# Nanobody mutations against a Pseudomonas ABM domain-containing protein

The target, an ABM domain-containing protein from Pseudomonas: MAITSINTLEISFSERPDHHIETVLLNHIEQLKQSPGCLSYSLSQRMTGPTCWIVTGYWANENQMFDHFCQGAMTTFIDRLIEAEANLSFARFSANVEGPV

The starting nanobody (both chains numbered sequentially): QVQLVESGGGSVQAGGSLRLSCAASGSVSSILSMGWFRQAPGKEREGVAALFVAFGRTYYANSVKGRFTVSLDNAKNTVYLQMNSLKPEDTALYYCAADEILRYNGSLSYSYAYWGQGTQVTVSA

Here is the predicted structure of the unmutated complex.
């Protein structure tokens, strides 16, 4: 199936996080991967500069992407990040609406 | 692209209640986050509540938890701030804000793209 929609969550901390933070993020991602219609979910880390992670979901169906934002796996993840005082930046992308120029 | 209009401000005695409204128009389907902010004279603007529209979650400043509640009426594209048990220190100009990007910096960030003009709330002893 072709990717038509993508969601991103950029995560950083003002103070150094627990050294197990990457494992915690990967555990949440494993739950998110189980969402109906999910093609993939990945974790990336900024190569240079202040430490920052990007969690990315890939979807063939835009409505399935939208549906998972309010489901328990995602809302639990967001709640945990807020409790850990993370800085968050969230965005959605659709390849189907992007045109040349 | 998004216009926000606050209403519902006024004067009330301590212990009273008010409900503020924030009517959104324009490209409202693109909004991922909204927030309520307030600024008292001579003070820095502070976050009161954050609404993560994308996730259907709301977070509150400690100073208002248990007293203030945010709700959303999707049919009217209106966000409400129900303020109960008001105190004189709640006196401020209250602002609604929105963004097409959801950002949060751990302190109910004020870095939003769209802002209303504000509505005054005055709480007398």
């Amino acid at each position: 199936m072709a990717i038509t929609s993508i969601n991103t969550l950029e995560i950083s901390f003002s103070e150094r996080p627990d050294h197990h933070i990457e494992t915690v993020l990967l555990n949440h991602i494993e739950q998110l991967k189980q969402s109906p219609g999910c093609l993939s979910y990945s974790l990336s880390q900024r190569m240079t500069g202040p430490t920052c992670w990007i969690v990315t979901g890939y979807w063939a169906n835009e409505n399935q992407m939208f549906d998972h934002f309010c489901q328990g796996a995602m809302t639990t993840f967001i709640d945990r990040l807020i409790e850990a005082e993370a800085n968050l930046s969230f965005a959605r992308f659709s390849a189907n609406v992007e045109g040349p120029v | 692209q998004v216009q926000l209009v606050e209403s519902g401000g006024g004067s009330v005695q301590a212990g009273g209640s008010l409900r503020l409204s924030c009517a959104a128009s324009g490209s409202v389907s693109s909004i991922l986050s909204m927030g309520w902010f307030r600024q008292a004279p001579g003070k820095e603007r502070e976050g009161v509540a954050a609404l993560f529209v994308a996730f259907g979650r709301t977070y509150y400043a400690n100073s208002v938890k248990g007293r203030f509640t945010v709700s959303l009426d999707n049919a009217k594209n209106t966000v409400y701030l129900q303020m109960n048990s008001l105190k004189p220190e709640d006196t401020a100009l209250y602002y609604c804000a929105a963004d097409e990007i959801l950002r949060y910096n751990g302190s109910l960030s004020y870095s939003y793209a769209y802002w209303g003009q504000g509505t005054q709330v005055t709480v007398s002893a």

All structures and binding outcomes here are computed predictions, not measurements.

## Tyr104Phe

Up, down, or flat: predicted binding after Tyr104Phe?

Down. The binder's Tyr104, in CDR3, packs against target Ile82 and forms a backbone hydrogen bond with target Leu88. Phenylalanine lacks only the hydroxyl and keeps both contacts, so they do not explain the drop. The starting design remains the running best.

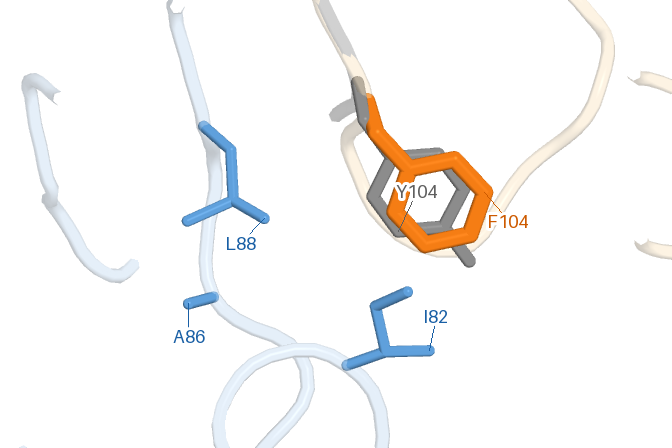
Tyr104Phe near target Ile82, Ala86 and Leu88, with the old side chain gray, the new one orange and target residues blue. These views use one predicted model apiece and draw its polar contacts as dashes; the text follows the consensus of the predictions, so the two can differ.

## Ala54Leu

Does Ala54Leu push the binder's predicted affinity up or down?

Neither direction, it seems. In CDR2, alanine touches target Phe90, and leucine reaches target Phe69 as well. Meanwhile the binder's Leu32 loses target Arg92, which may offset the gain. The mutation is not kept.

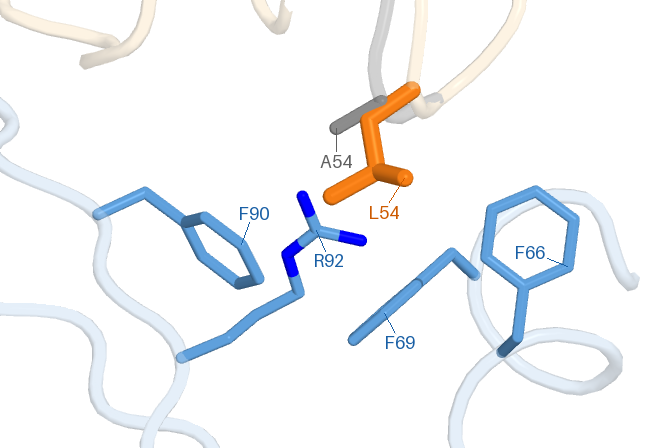
Ala54Leu with target Phe66, Phe69, Phe90 and Arg92.

## Tyr104Arg

Is Tyr104Arg expected to increase affinity for the target?

No; a large decrease is expected. The candidate has no reliable bound pose and is dropped. A flexible, charged side chain is probably a poor substitute for a ring lying against the target's hydrophobic Ile82.

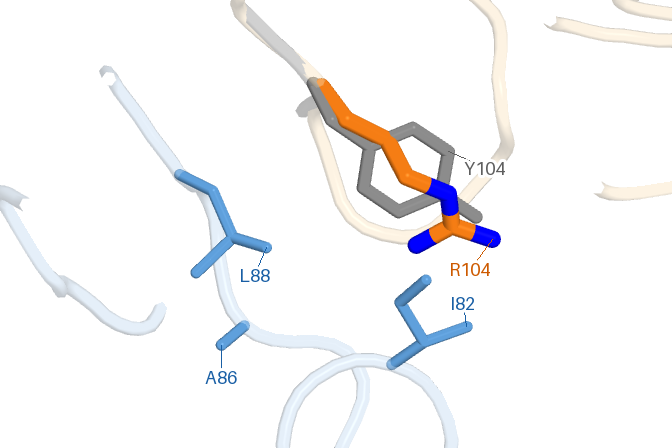
Tyr104Arg with target Ile82, Ala86 and Leu88.

## Ile101Pro

Quick check on Ile101Pro: predicted gain, loss, or wash?

A large loss, so isoleucine stays. This CDR3 residue only grazes target Phe90, yet with proline the complex cannot be modelled with confidence. Proline restricts the backbone and may distort the neighboring binder residues that hydrogen-bond to the target's strand.

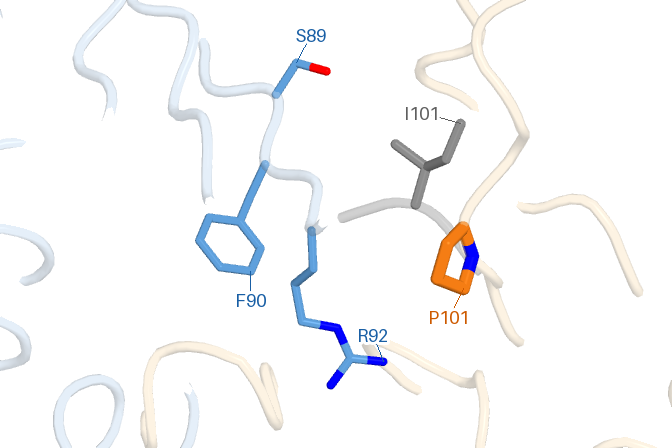
Ile101Pro laid onto the earlier design's pose, with target Ser89, Phe90 and Arg92.

## Phe55Glu

Up, down, or flat: modelled binding after Phe55Glu?

Far down. The binder's Phe55, in CDR2, nestles among target Phe69, Met74, Ile78 and Phe90. Glutamate yields no dependable pose, likely because it removes the ring and brings a charge into a hydrophobic patch. Phenylalanine stays.

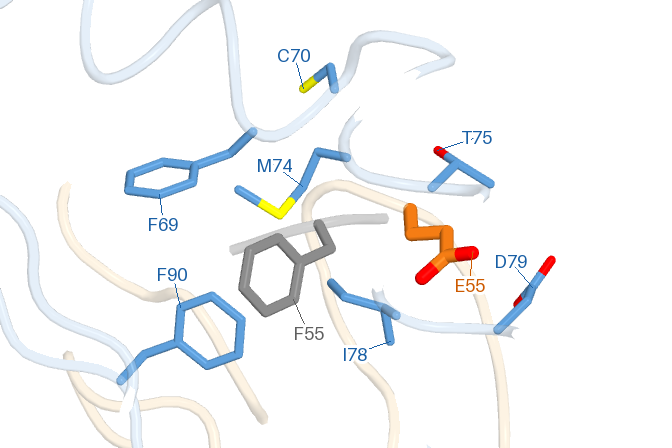
Phe55Glu with target Phe69, Cys70, Met74, Thr75, Ile78, Asp79 and Phe90.

## Phe52Leu

Which way does Phe52Leu move the computed affinity?

Up. Phenylalanine at this CDR2 position rests against Ile78 and Ile82 on a target helix, whereas leucine only brushes them. Lighter contact does not itself explain an improvement, though the smaller side chain may relieve crowding. This candidate becomes the running best.

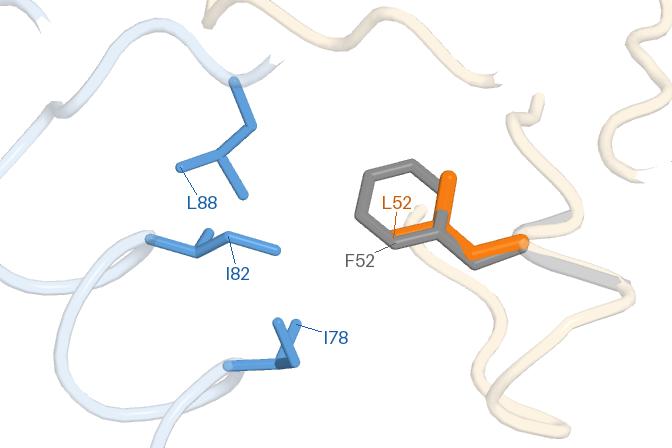
Phe52Leu with target Ile78, Ile82 and Leu88.

## Phe55Ala/Leu102Tyr/Tyr104Phe

Is Phe55Ala/Leu102Tyr/Tyr104Phe expected to strengthen binding?

No; a large decrease is expected, and no convincing pose emerges. Alanine removes the ring from the target's hydrophobic patch, tyrosine adds bulk where CDR3 meets target Phe90, and Tyr104Phe is already unfavorable in the starting design. The blame cannot be apportioned, and none is kept.

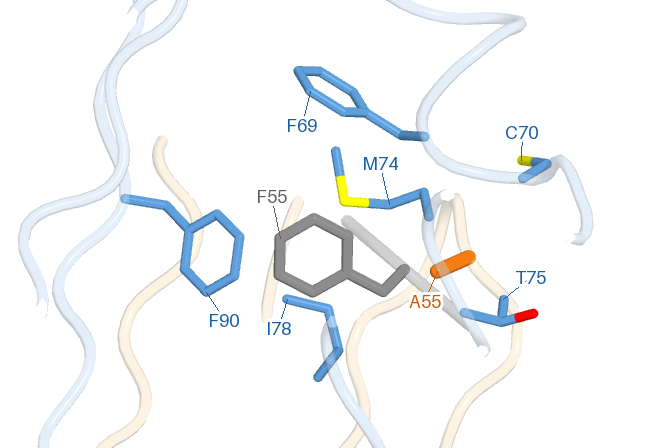
Phe55Ala with target Phe69, Cys70, Met74, Thr75, Ile78 and Phe90.

## Leu102Ala

Leu102Ala: a predicted gain, loss, or wash?

A large loss. Like leucine, alanine touches target Phe90 and bonds to its backbone, and the binder's Asn105 even gains packing with target Asn87. The contacts alone do not account for the result; perhaps a methyl group covers too little of the Phe90 ring. Leucine stays.

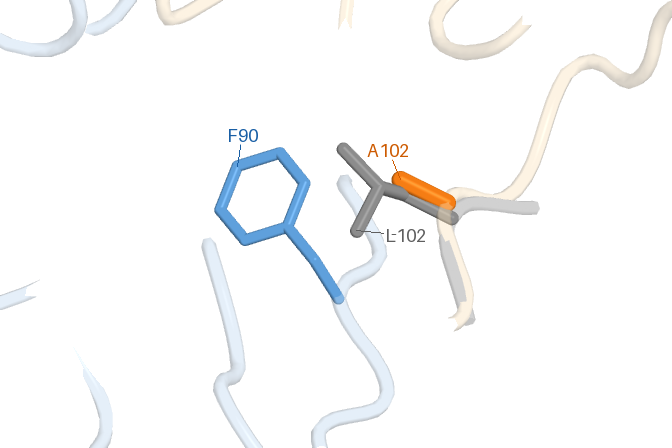
Leu102Ala with target Phe90.

## Leu32Ile/Tyr59Ser/Tyr104His

Up, down, or flat: predicted binding after Leu32Ile/Tyr59Ser/Tyr104His?

Far down. In CDR1, Ile32 lacks leucine's contacts with target Phe90 and Arg92. In CDR2, the short Ser59 loses tyrosine's hydrogen bond to target Asp79 and its packing on Ile82. The binder's His104 trades target Ile82 and Leu88 for a backbone hydrogen bond to Asn87. Any of these could matter, and the candidate is dropped.

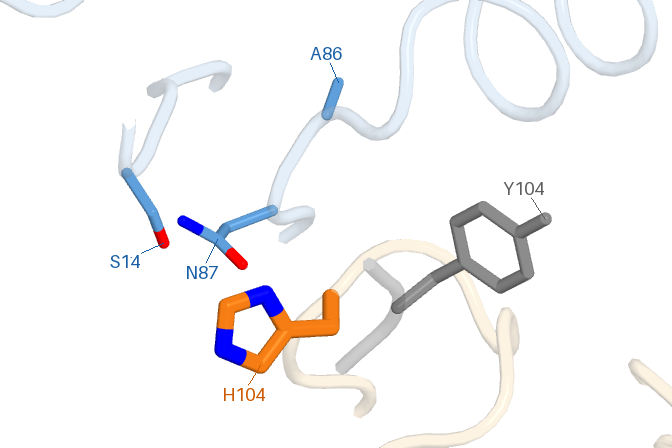
Tyr104His with target Ser14, Ala86 and Asn87, the old binder laid onto the new pose.

## Arg57Phe

Would you expect Arg57Phe to push modelled affinity up or down?

Down. The binder's Arg57, in CDR2, lies against target Thr75 and forms a salt bridge with Asp79. Phenylalanine cannot pair with that charge and settles on target Ile82. The binder's Tyr59 also loses target Asp79 and Ile82, and its Phe55 loses Phe69.

New backbone hydrogen bonds from binder Ser29 and Ser30 to target Arg92, and packing of binder Tyr104 on target Leu88, apparently do not compensate. Arginine stays.

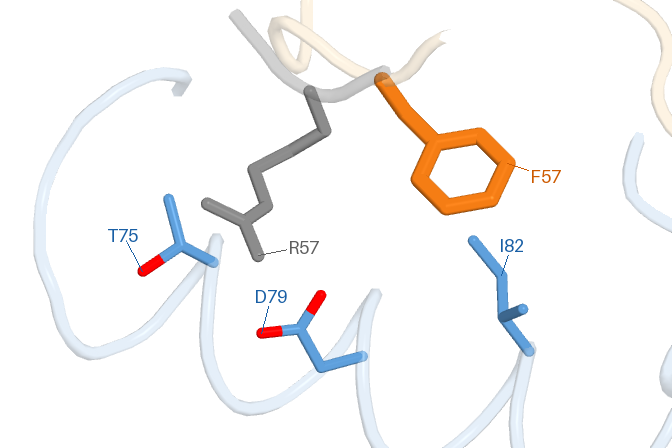
Arg57Phe with target Thr75, Asp79 and Ile82.

## Ala54Pro

Is Ala54Pro expected to increase the binder's affinity?

Yes, an increase is expected. Proline adds target Phe69 to alanine's contact with Phe90, while the binder's Leu32 loses target Arg92. Leucine makes the same exchange without benefit, so proline's advantage may lie in its compact shape or in stiffening CDR2. The mutation joins Phe52Leu in the running best.

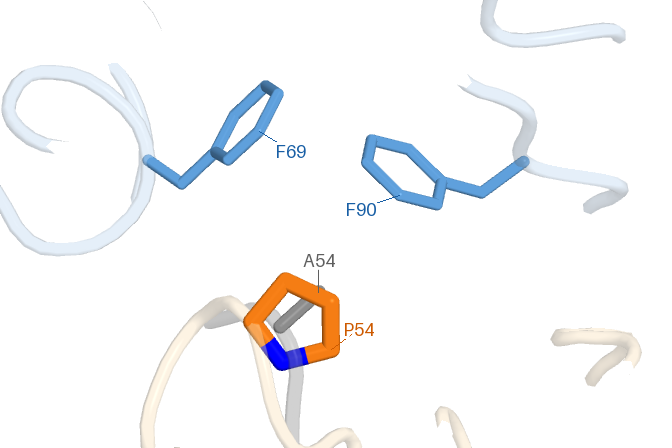
Ala54Pro with target Phe69 and Phe90.

## Pro54Ile/Tyr59Trp/Arg103Phe

Quick check on Pro54Ile/Tyr59Trp/Arg103Phe: computed gain, loss, or wash?

A large loss, with a shifted pose. The binder's Ile54 still meets target Phe69 and Phe90, but Trp59 keeps only Ile82, giving up Ile78 and the hydrogen bond to Asp79. In CDR3, Arg103 lies against target Ser89, whereas Phe103 packs and pairs backbones with Leu88.

The backbone bond to target Phe90 passes from binder Leu102 to Ile101, and binder Tyr104 leaves target Ile82. CDR3 seems to slip along the strand by one residue, though no single mutation can be blamed. None is kept.

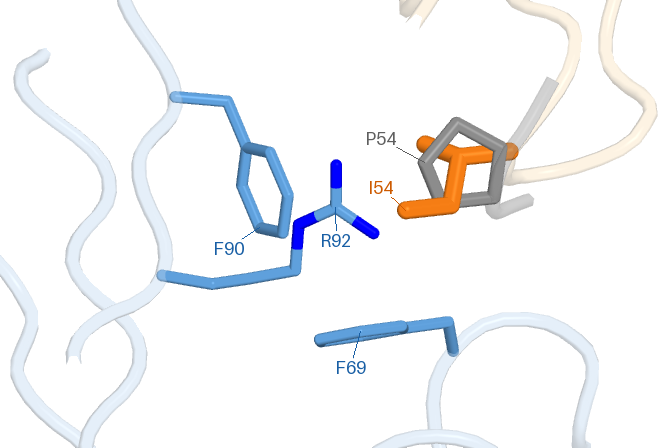
Pro54Ile with target Phe69, Phe90 and Arg92.

## Tyr104Val

Up, down, or flat: predicted binding after Tyr104Val?

Down. Valine retains target Ile82 and the backbone bond to Leu88, and adds packing on Leu88, while the binder's Asn105 engages target Asn87. However, binder Leu32 loses target Phe90 and binder Pro54 loses target Phe69. The local gains may come at the cost of fit elsewhere, and tyrosine stays.

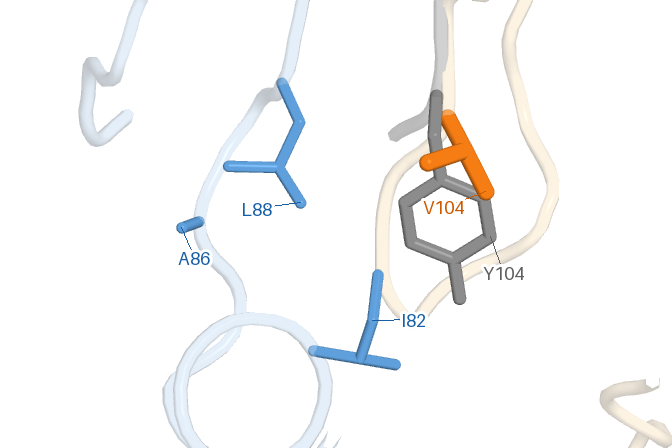
Tyr104Val with target Ile82, Ala86 and Leu88.

## Asn105Phe

Does Asn105Phe move the computed affinity up or down?

Sharply down. This CDR3 asparagine only skims target Ala86 and Asn87, and phenylalanine finds no lasting contact. The pose shifts: binder Leu102 gains target Leu88 but loses its backbone bond to Phe90, binder Arg103 leaves target Ser89, and binder Pro54 leaves target Phe69. Asparagine may help shape the loop, and it stays.

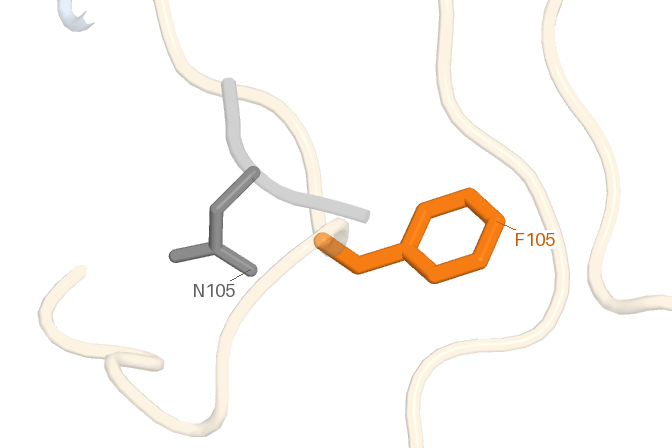
Asn105Phe, the old binder laid onto the new pose, with no target residue close enough to draw.

## Val53Ile

Is Val53Ile expected to improve binding?

No; essentially no change is expected. Neither side chain at this CDR2 position makes steady contact with the target, so the extra carbon probably has little to act on. The running best is unchanged.

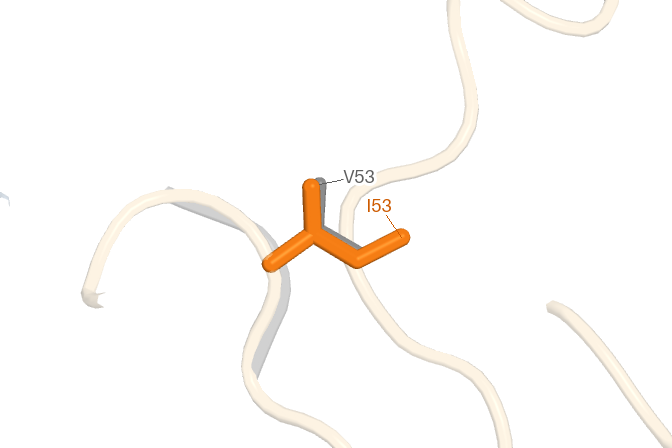
Val53Ile, with no target residue close enough to draw.

## Ser29Phe/Arg103Gln/Gly106Pro

Ser29Phe/Arg103Gln/Gly106Pro: a predicted gain, loss, or wash?

A gain. Binder position 29, in CDR1, has no steady target contact before or after, and Gln103 keeps arginine's packing on target Ser89. In CDR3, Gly106 scarcely reaches target Asn87, whereas Pro106 rests on the target loop at Glu85 and Ala86. The binder's Tyr104 also gains packing on target Leu88.

Proline may both add surface and steady CDR3, but no candidate tests it alone. All three mutations are carried forward.

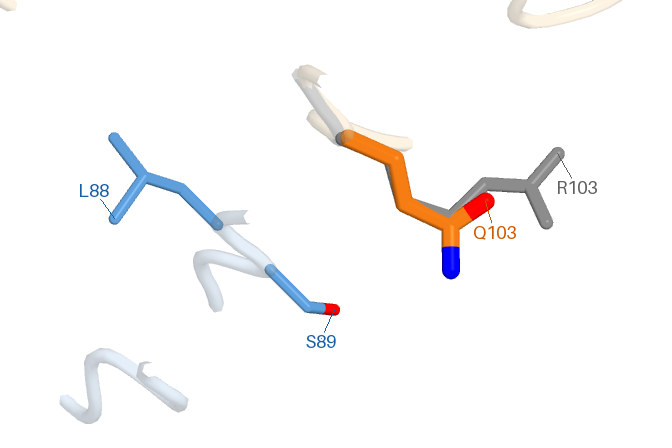
Arg103Gln with target Leu88 and Ser89.

## What this target wants from a binder

The best design overall carries Ser29Phe/Phe52Leu/Ala54Pro/Arg103Gln/Gly106Pro. It has a confidently modelled interface and is predicted to bind far better than the start.

Its sequence: QVQLVESGGGSVQAGGSLRLSCAASGSVFSILSMGWFRQAPGKEREGVAALLVPFGRTYYANSVKGRFTVSLDNAKNTVYLQMNSLKPEDTALYYCAADEILQYNPSLSYSYAYWGQGTQVTVSA

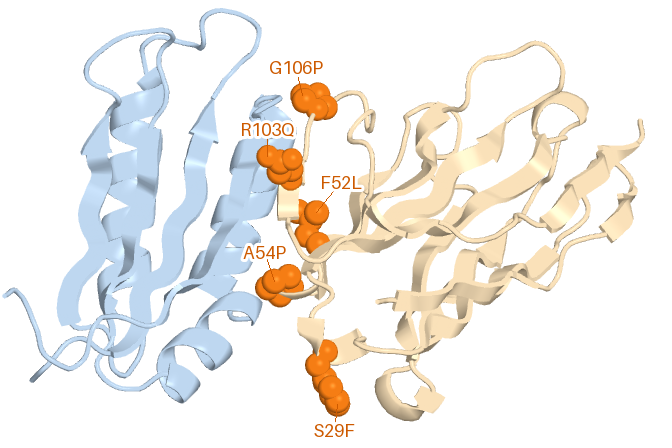
The final complex, with the target pale blue, the binder pale orange and side chains that differ from the start as orange spheres.

In the binder's CDR2, the predictions favor Phe55 in the hydrophobic patch of target Phe69, Met74, Ile78 and Phe90, with a compact, rigid proline beside it at 54. Target Asp79 is best met by the positive charge of Arg57 and the hydrogen bond of Tyr59. Leucine is preferred to phenylalanine at binder position 52.

In CDR3, they favor backbone pairing with the target's strand, binder Leu102 with Phe90 and binder Tyr104 with Leu88. The side chains matter too: leucine outperforms alanine at 102, and tyrosine outperforms phenylalanine, valine and arginine at 104. Binder Gln103 and Pro106 are supported only as part of a combination with Phe29.

The predictions argue against glutamate at binder position 55, arginine at 104 and giving up the salt bridge at 57. They also disfavor proline at 101 and phenylalanine at 105, where the original residues hardly touch the target but may hold CDR3 in the shape that strand pairing needs.